# A minibinder at a proline-bearing loop of a bacterial NUDIX hydrolase

A proline flanked by an aspartate and an arginine was the landmark of this site on a bacterial NUDIX hydrolase. Facing it was a three-helix minibinder of 78 residues. Every structure and outcome described here was computed, and none was measured.

Target sequence: MVVRRGHQVLIIQRAKGLQGGGYWAPPSGKVELGETQPDAVIREVAEETGLVVQPLRKVWECVSASGAFALHWWLTEYLRGALTPDPREVSAAAWMSAEEFAALAPIFDGDLEFFRDVFPRL

Starting binder: SNEKAKYKKYLKIRDQLRKAFRKYFKLEKQLKKAKEKGDDKKVKKVEKKIAKVEKKIDAIQAALLALNFADIVAAMNQ

Predicted starting complex, target first:
């Protein structure tokens, strides 16, 4: 999920103990039974970060690093709310440019690919 | 310790936020359906409920912002 506010995107650090704990990444989550992808996007951003977003369109697909999941990338726009993360899922959260994200470590190669190759054309 | 109590307080308030968002999104779905049916009385009724939940969410988030998130994460990982 790409949460956009002006020229900045929302990046979180995954909580310790989760898969990929300590990695910096956009918010992400799984679609629940009977849930659409845009509804899952809205719910997951709110649950992880406290922000309300408007999903705009699906912009990319890739395969997770493990190869186990198809990852559907949605462009979303920030609407409202205060950044109030759930520490059980997120250890840090910040608005930053795509360039600032690319300089963080550790990050997933697939996310770097997205922000380098796809995000500038949106 | 005082840090442990502060961490538990944040988690309790954060659970309240999660519950309020679930209600907010449920009401948003009801609003969408009422608008599709042209049920103006239902639309107004649901809009009032949404405004009340939005105020509740704002208050919960203000309470969370009064706590230091970095300190909560540090306490949680001890």
């Amino acid at each position: 999920m790409v949460v956009r506010r002006g020229h900045q995107v929302l990046i979180i650090q995954r909580a310790k103990g989760l898969q990929g704990g300590g990695y910096w990444a956009p918010p992400s989550g799984k679609v629940e039974l009977g849930e659409t992808q845009p509804d899952a996007v809205i719910r997951e951003v709110a649950e992880e970060t406290g922000l309300v977003v408007q999903p705009l369109r699906k912009v990319w697909e890739c395969v997770s690093a493990s190869g186990a999941f198809a990852l559907h990338w949605w462009l979303t726009e920030y609407l409202r709310g205060a950044l109030t993360p759930d520490p059980r899922e997120v250890s840090a959260a910040a608005w930053m440019s795509a360039e600032e994200f690319a300089a963080l470590a550790p990050i997933f190669d697939g996310d770097l690919e997205f922000f380098r190759d796809v995000f500038p054309r949106l | 310790s005082n840090e442990k109590a502060k961490y538990k307080k944040y988690l309790k308030i954060r659970d309240q936020l999660r519950k309020a968002f679930r209600k907010y999104f449920k009401l948003e779905k009801q609003l969408k359906k009422a608008k599709e049916k042209g049920d103006d009385k239902k639309v107004k009724k649901v809009e009032k409920k949404i405004a009340k939940v939005e105020k509740k969410i704002d208050a919960i988030q203000a309470a969370l912002l009064a706590l230091n998130f970095a300190d909560i994460v540090a306490a949680m990982n001890q």

That proline, target P87, touched binder helices 1 and 3. Helix 1 also crossed the target helix bearing A46 and E47, while helix 2 met target R80, A82 and T84. Each mutant carried substitutions in the working design, meaning the best binder up to that point.

## 1. D15K/Q61H

Binder D15 formed a salt bridge with target R88, and Q61 hydrogen-bonded to target T84 and the backbone of G50 and A82. Predicted binding was reduced. K15 found no steady partner, and H61 kept its packing but hydrogen-bonded only to G50. Charge reversal beside an arginine and a thinner polar network could both have contributed.

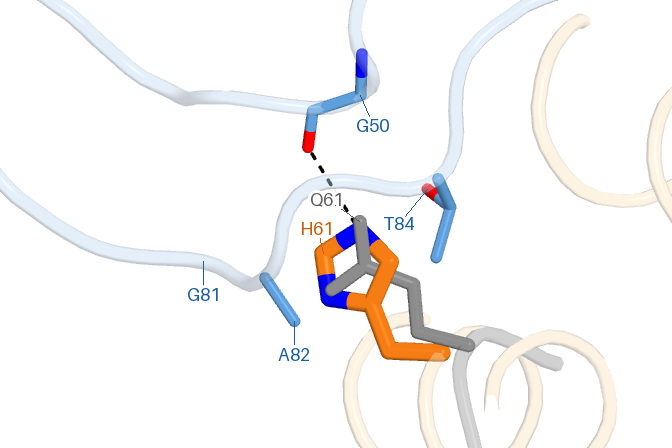
Binder Q61H with target G50, G81, A82 and T84, showing the old side chain in gray, the new in orange and target residues in blue. In every panel, a dashed line is a polar contact in that particular model; the description keeps to bonds found in a majority of the models.

## 2. Y10T/V73T

Binder Y10 lay against target P87 and hydrogen-bonded to the P85 backbone, while V73 touched target S91. The pair was predicted to be severely damaging, and no reliable binding arrangement emerged. Threonine was probably too short to stand in for tyrosine, although added polarity at position 73 may also have mattered.

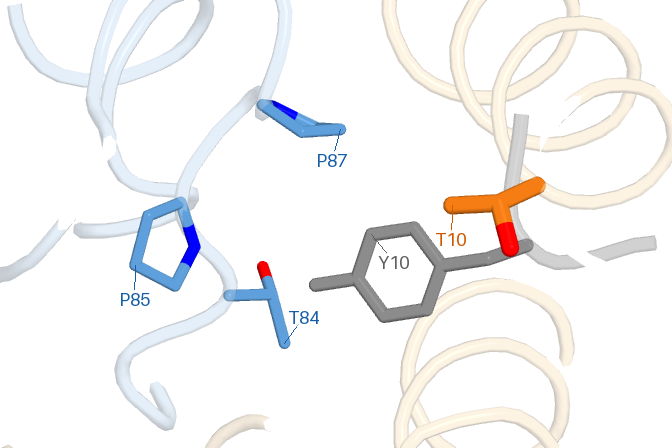
Binder Y10T with target T84, P85 and P87.

## 3. L65Q/F69Y

Binder L65 rested on target T84, and F69 on target P85, P87 and S91. Predicted binding was essentially unchanged, so the starting binder remained the working design. Q65 touched target A82 instead. Y69 kept the prolines and exchanged S91 for a hydrogen bond to the target V90 backbone. Retaining an aromatic ring likely preserved the fit.

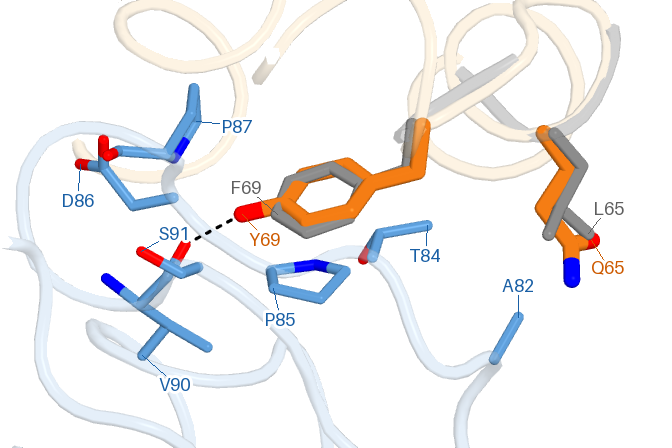
Binder L65Q and F69Y with target A82, T84, P85, P87, V90 and S91.

## 4. A5K/F21L

In helix 1, A5 had no steady target contact, whereas F21 met target A46, G50 and V52. Predicted binding improved, and this mutant became the working design.

K5 also lacked a steady partner. L21 retained A46 and G50, binder Y24 and F25 reached V52, and binder I72 met target P87, although binder R18 lost salt bridges to target D86 and E89. The smaller leucine may have let the helix settle more snugly, but its effect was not separated from that of A5K.

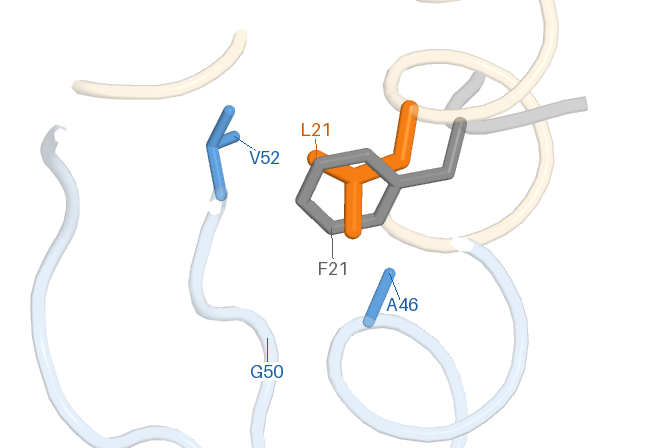
Binder F21L with target A46, G50 and V52.

## 5. Y10Q/L21E

Binder Y10 engaged target P85 and P87, and L21 covered target A46 and G50. Replacing them sharply reduced predicted binding. The complex could not be modelled with confidence. Plausible costs were the loss of a ring against proline and the placement of a carboxylate on a largely nonpolar patch.

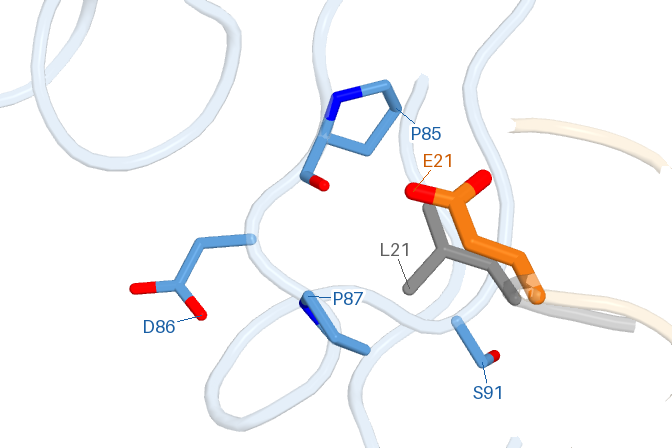
Binder L21E, with the old binder overlaid on the new pose and target P85, D86, P87 and S91 drawn.

## 6. R22Y/F25I

Binder R22 now only grazed target E47, while F25 contacted target I42, A46 and V52. The substitutions were predicted to be advantageous and were carried forward.

Y22 lay against E47 and hydrogen-bonded to it, while I25 kept only I42. Salt bridges returned between binder R18 and target D86 and between binder D58 and target R80, though R18 also approached the like-charged target R88. Tyrosine may have suited E47 better than a loosely engaged arginine, or less bulk at position 25 may have eased the fit.

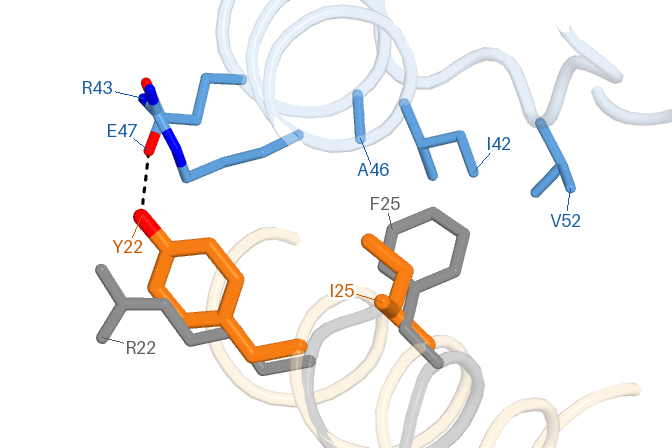
Binder R22Y and F25I with target I42, R43, A46, E47 and V52.

## 7. E28L/M76K

Binder E28 had no lasting contact with the target, and M76, in helix 3, leaned on target P87. With this pair, predicted binding improved, and both substitutions entered the working design.

L28 brushed target V52, and K76 hydrogen-bonded to the P87 backbone. Binder Y7 and Y24 gained contacts with target P87 and R80, respectively. The benefit could have come from offering a donor to a backbone carbonyl, from removing a charge near valine, or from both.

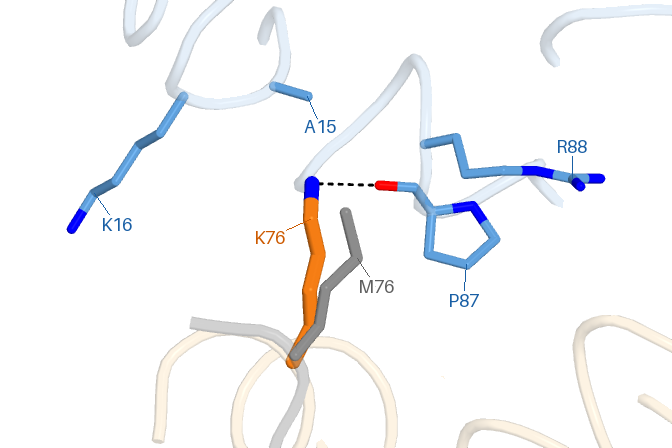
Binder M76K with target A15, K16, P87 and R88.

## 8. Y24G/K76E

Binder Y24 spanned target V52 and R80, and K76 bonded to the target P87 backbone. A large reduction in predicted binding followed. Neither new residue held a steady contact, and binder R18 lost its bridge to target D86. Glycine offers no side chain and tends to loosen helices, while glutamate cannot replace lysine as a donor, so either could have been responsible.

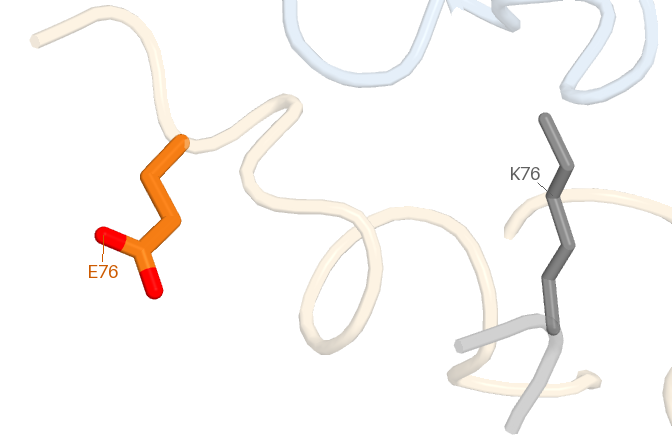
Binder K76E, with the old binder overlaid on the new pose and no target residue near enough to draw.

## 9. E54Q/F69Y

Binder E54, in helix 2, formed a salt bridge with target R80, and F69 covered target P85, P87 and S91. The combination was predicted to be highly damaging, leaving no dependable model of the complex. Because F69Y was tolerated in mutant 3, suspicion fell on the lost charge at position 54, although the surrounding sequence differed.

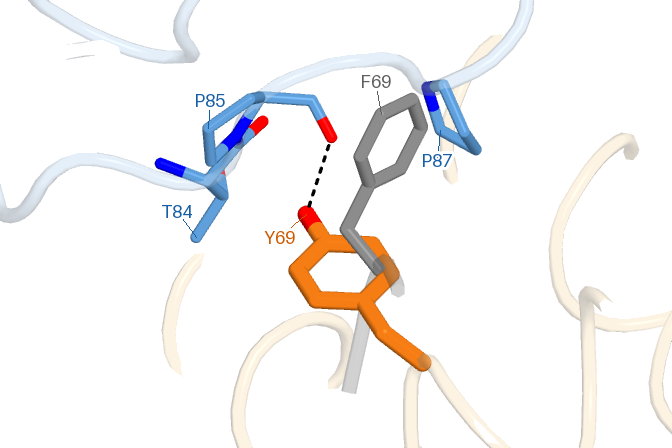
Binder F69Y, with the old binder overlaid on the new pose and target T84, P85 and P87 drawn.

## 10. L11W/D15T

Binder L11 touched target P87 and R88, and D15 paired with the same arginine. This mutant showed reduced predicted binding. W11 additionally reached target D86, but T15 had no steady partner. Binder K76 lost its backbone hydrogen bond, and binder R14 its packing against target P85. The larger ring apparently did not compensate for the lost polar interactions.

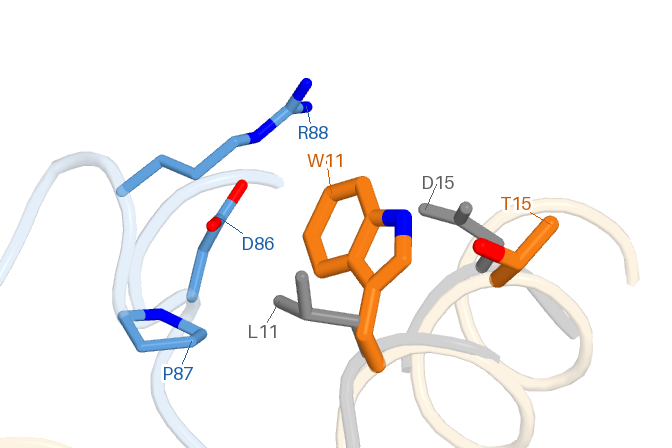
Binder L11W and D15T with target D86, P87 and R88.

## 11. L11I/Q61M

Binder L11 sat against target P87 and R88, while Q61 hydrogen-bonded to target G50, A82 and T84. Predicted binding was greatly reduced. Both replacements kept their packing partners, but M61 made no hydrogen bonds, and binder K76 lost its bond to P87. Removal of the glutamine amide seemed the likelier cause, though branching at position 11 may have disturbed the fit.

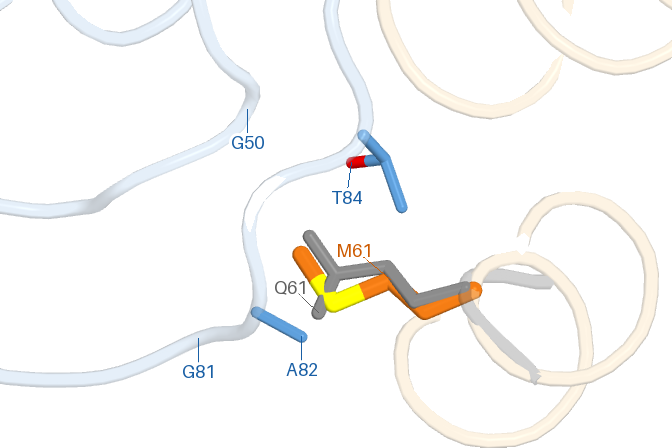
Binder Q61M with target G50, G81, A82 and T84.

## 12. L17Y/K76V

Binder L17 made glancing contact with target G50 and T84, and K76 donated its hydrogen bond to target P87. Together the substitutions were predicted to be very damaging. Y17 gained a hydrogen bond to the G50 backbone, but V76 scarcely reached P87. Binder R14 lost packing against target P85, and binder R18 lost packing against target E47 and its bridge to D86. Tyrosine may have displaced helix 1, compounding the loss of lysine.

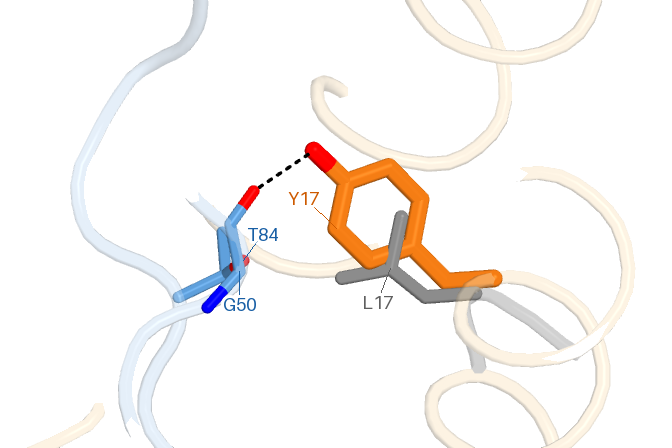
Binder L17Y with target G50 and T84.

## 13. R14M/K29R

Binder R14 hydrogen-bonded to the backbone of target A46, E47 and T84, and K29 paired with target D39. Predicted binding was reduced drastically, and the binder's placement became uncertain. Since K29R conserved charge, the more probable cause was methionine's inability to bond to those backbone carbonyls.

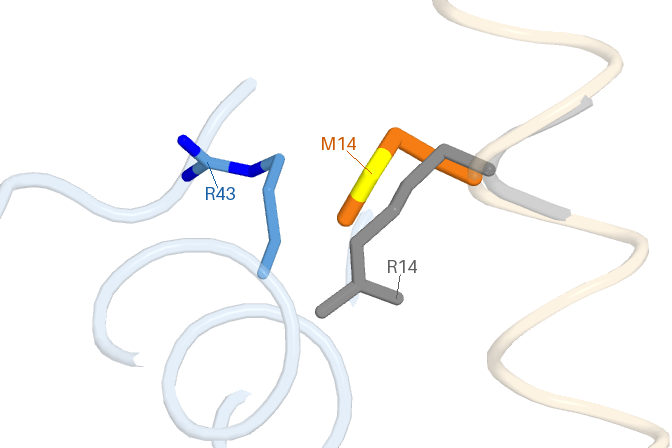
Binder R14M, with the old binder overlaid on the new pose and target R43 drawn.

## 14. K29N/F69L

Binder K29 bridged to target D39, while F69 lay over target P85, P87 and S91. This pair was predicted to be strongly damaging and gave no trustworthy pose. Losing either the positive charge or the flat aromatic face could have been to blame, but no contacts were available to decide.

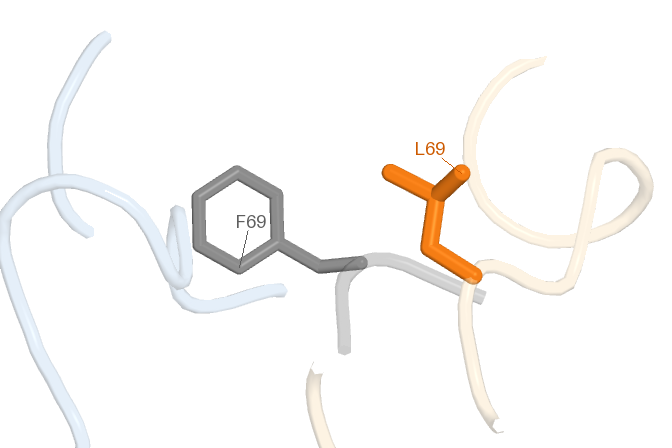
Binder F69L, with the old binder overlaid on the new pose and no target residue close enough to show.

## 15. F69I/V73N

In binder helix 3, F69 and V73 shared target S91, with F69 also covering the loop prolines. Their replacement heavily reduced predicted binding, and the binder could not be placed reliably. A branched side chain beside a polar amide probably made a poor substitute for the original nonpolar surface.

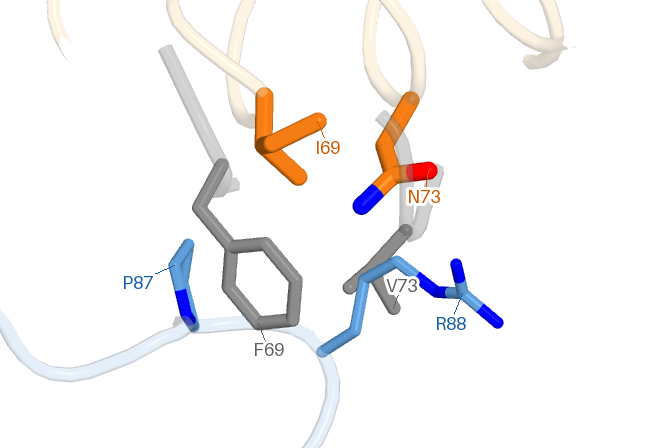
Binder F69I and V73N, with the old binder overlaid on the new pose and target P87 and R88 drawn.

## 16. E54Q/V73Q

Binder E54 paired with target R80, and V73 rested on target S91. The glutamines were predicted to be severely damaging, with no convincing complex. The result was consistent with a need for charge at position 54 or nonpolar packing at 73, but neither was tested alone.

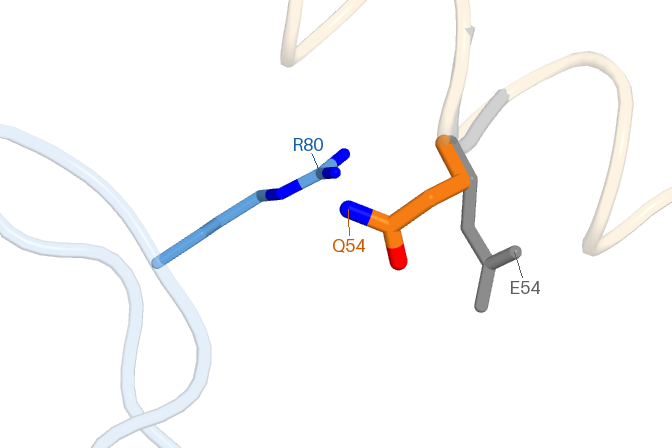
Binder E54Q, with the old binder overlaid on the new pose and target R80 drawn.

## What the predictions favored

Mutant 7 was the best design overall. It carried A5K/F21L/R22Y/F25I/E28L/M76K, and its predicted binding was greatly improved over the start.

Final binder: SNEKKKYKKYLKIRDQLRKALYKYIKLLKQLKKAKEKGDDKKVKKVEKKIAKVEKKIDAIQAALLALNFADIVAAKNQ

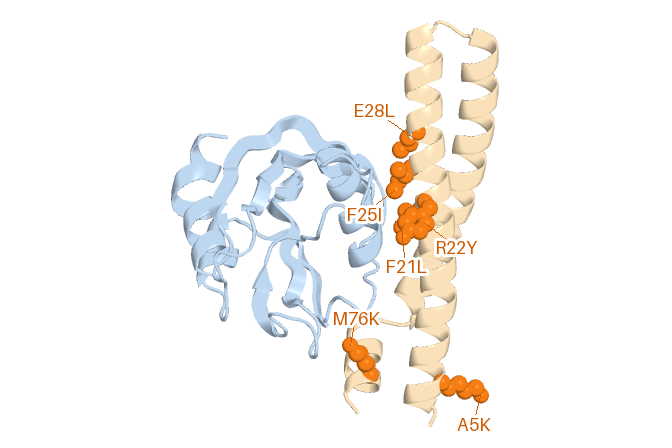
The whole final complex, with the target in pale blue, the binder in pale orange and side chains that differ from the start as orange spheres.

Because substitutions came in pairs, preferences at single positions remained inferences. Around target P85, P87 and S91, the predictions favored aromatic residues at binder positions 10 and 69 and a nonpolar one at 73. They favored hydrogen bonds to the target backbone from binder R14, Q61 and K76, and acidic residues at binder 15 and 54 opposite target R88 and R80. Along the target helix, they favored medium-sized aliphatic residues at binder 21 and 25, with tyrosine at 22.

The changes to avoid were removing those rings or acids, placing a negative charge at binder 21 or 76, and trading a hydrogen bond to the target backbone for packing alone.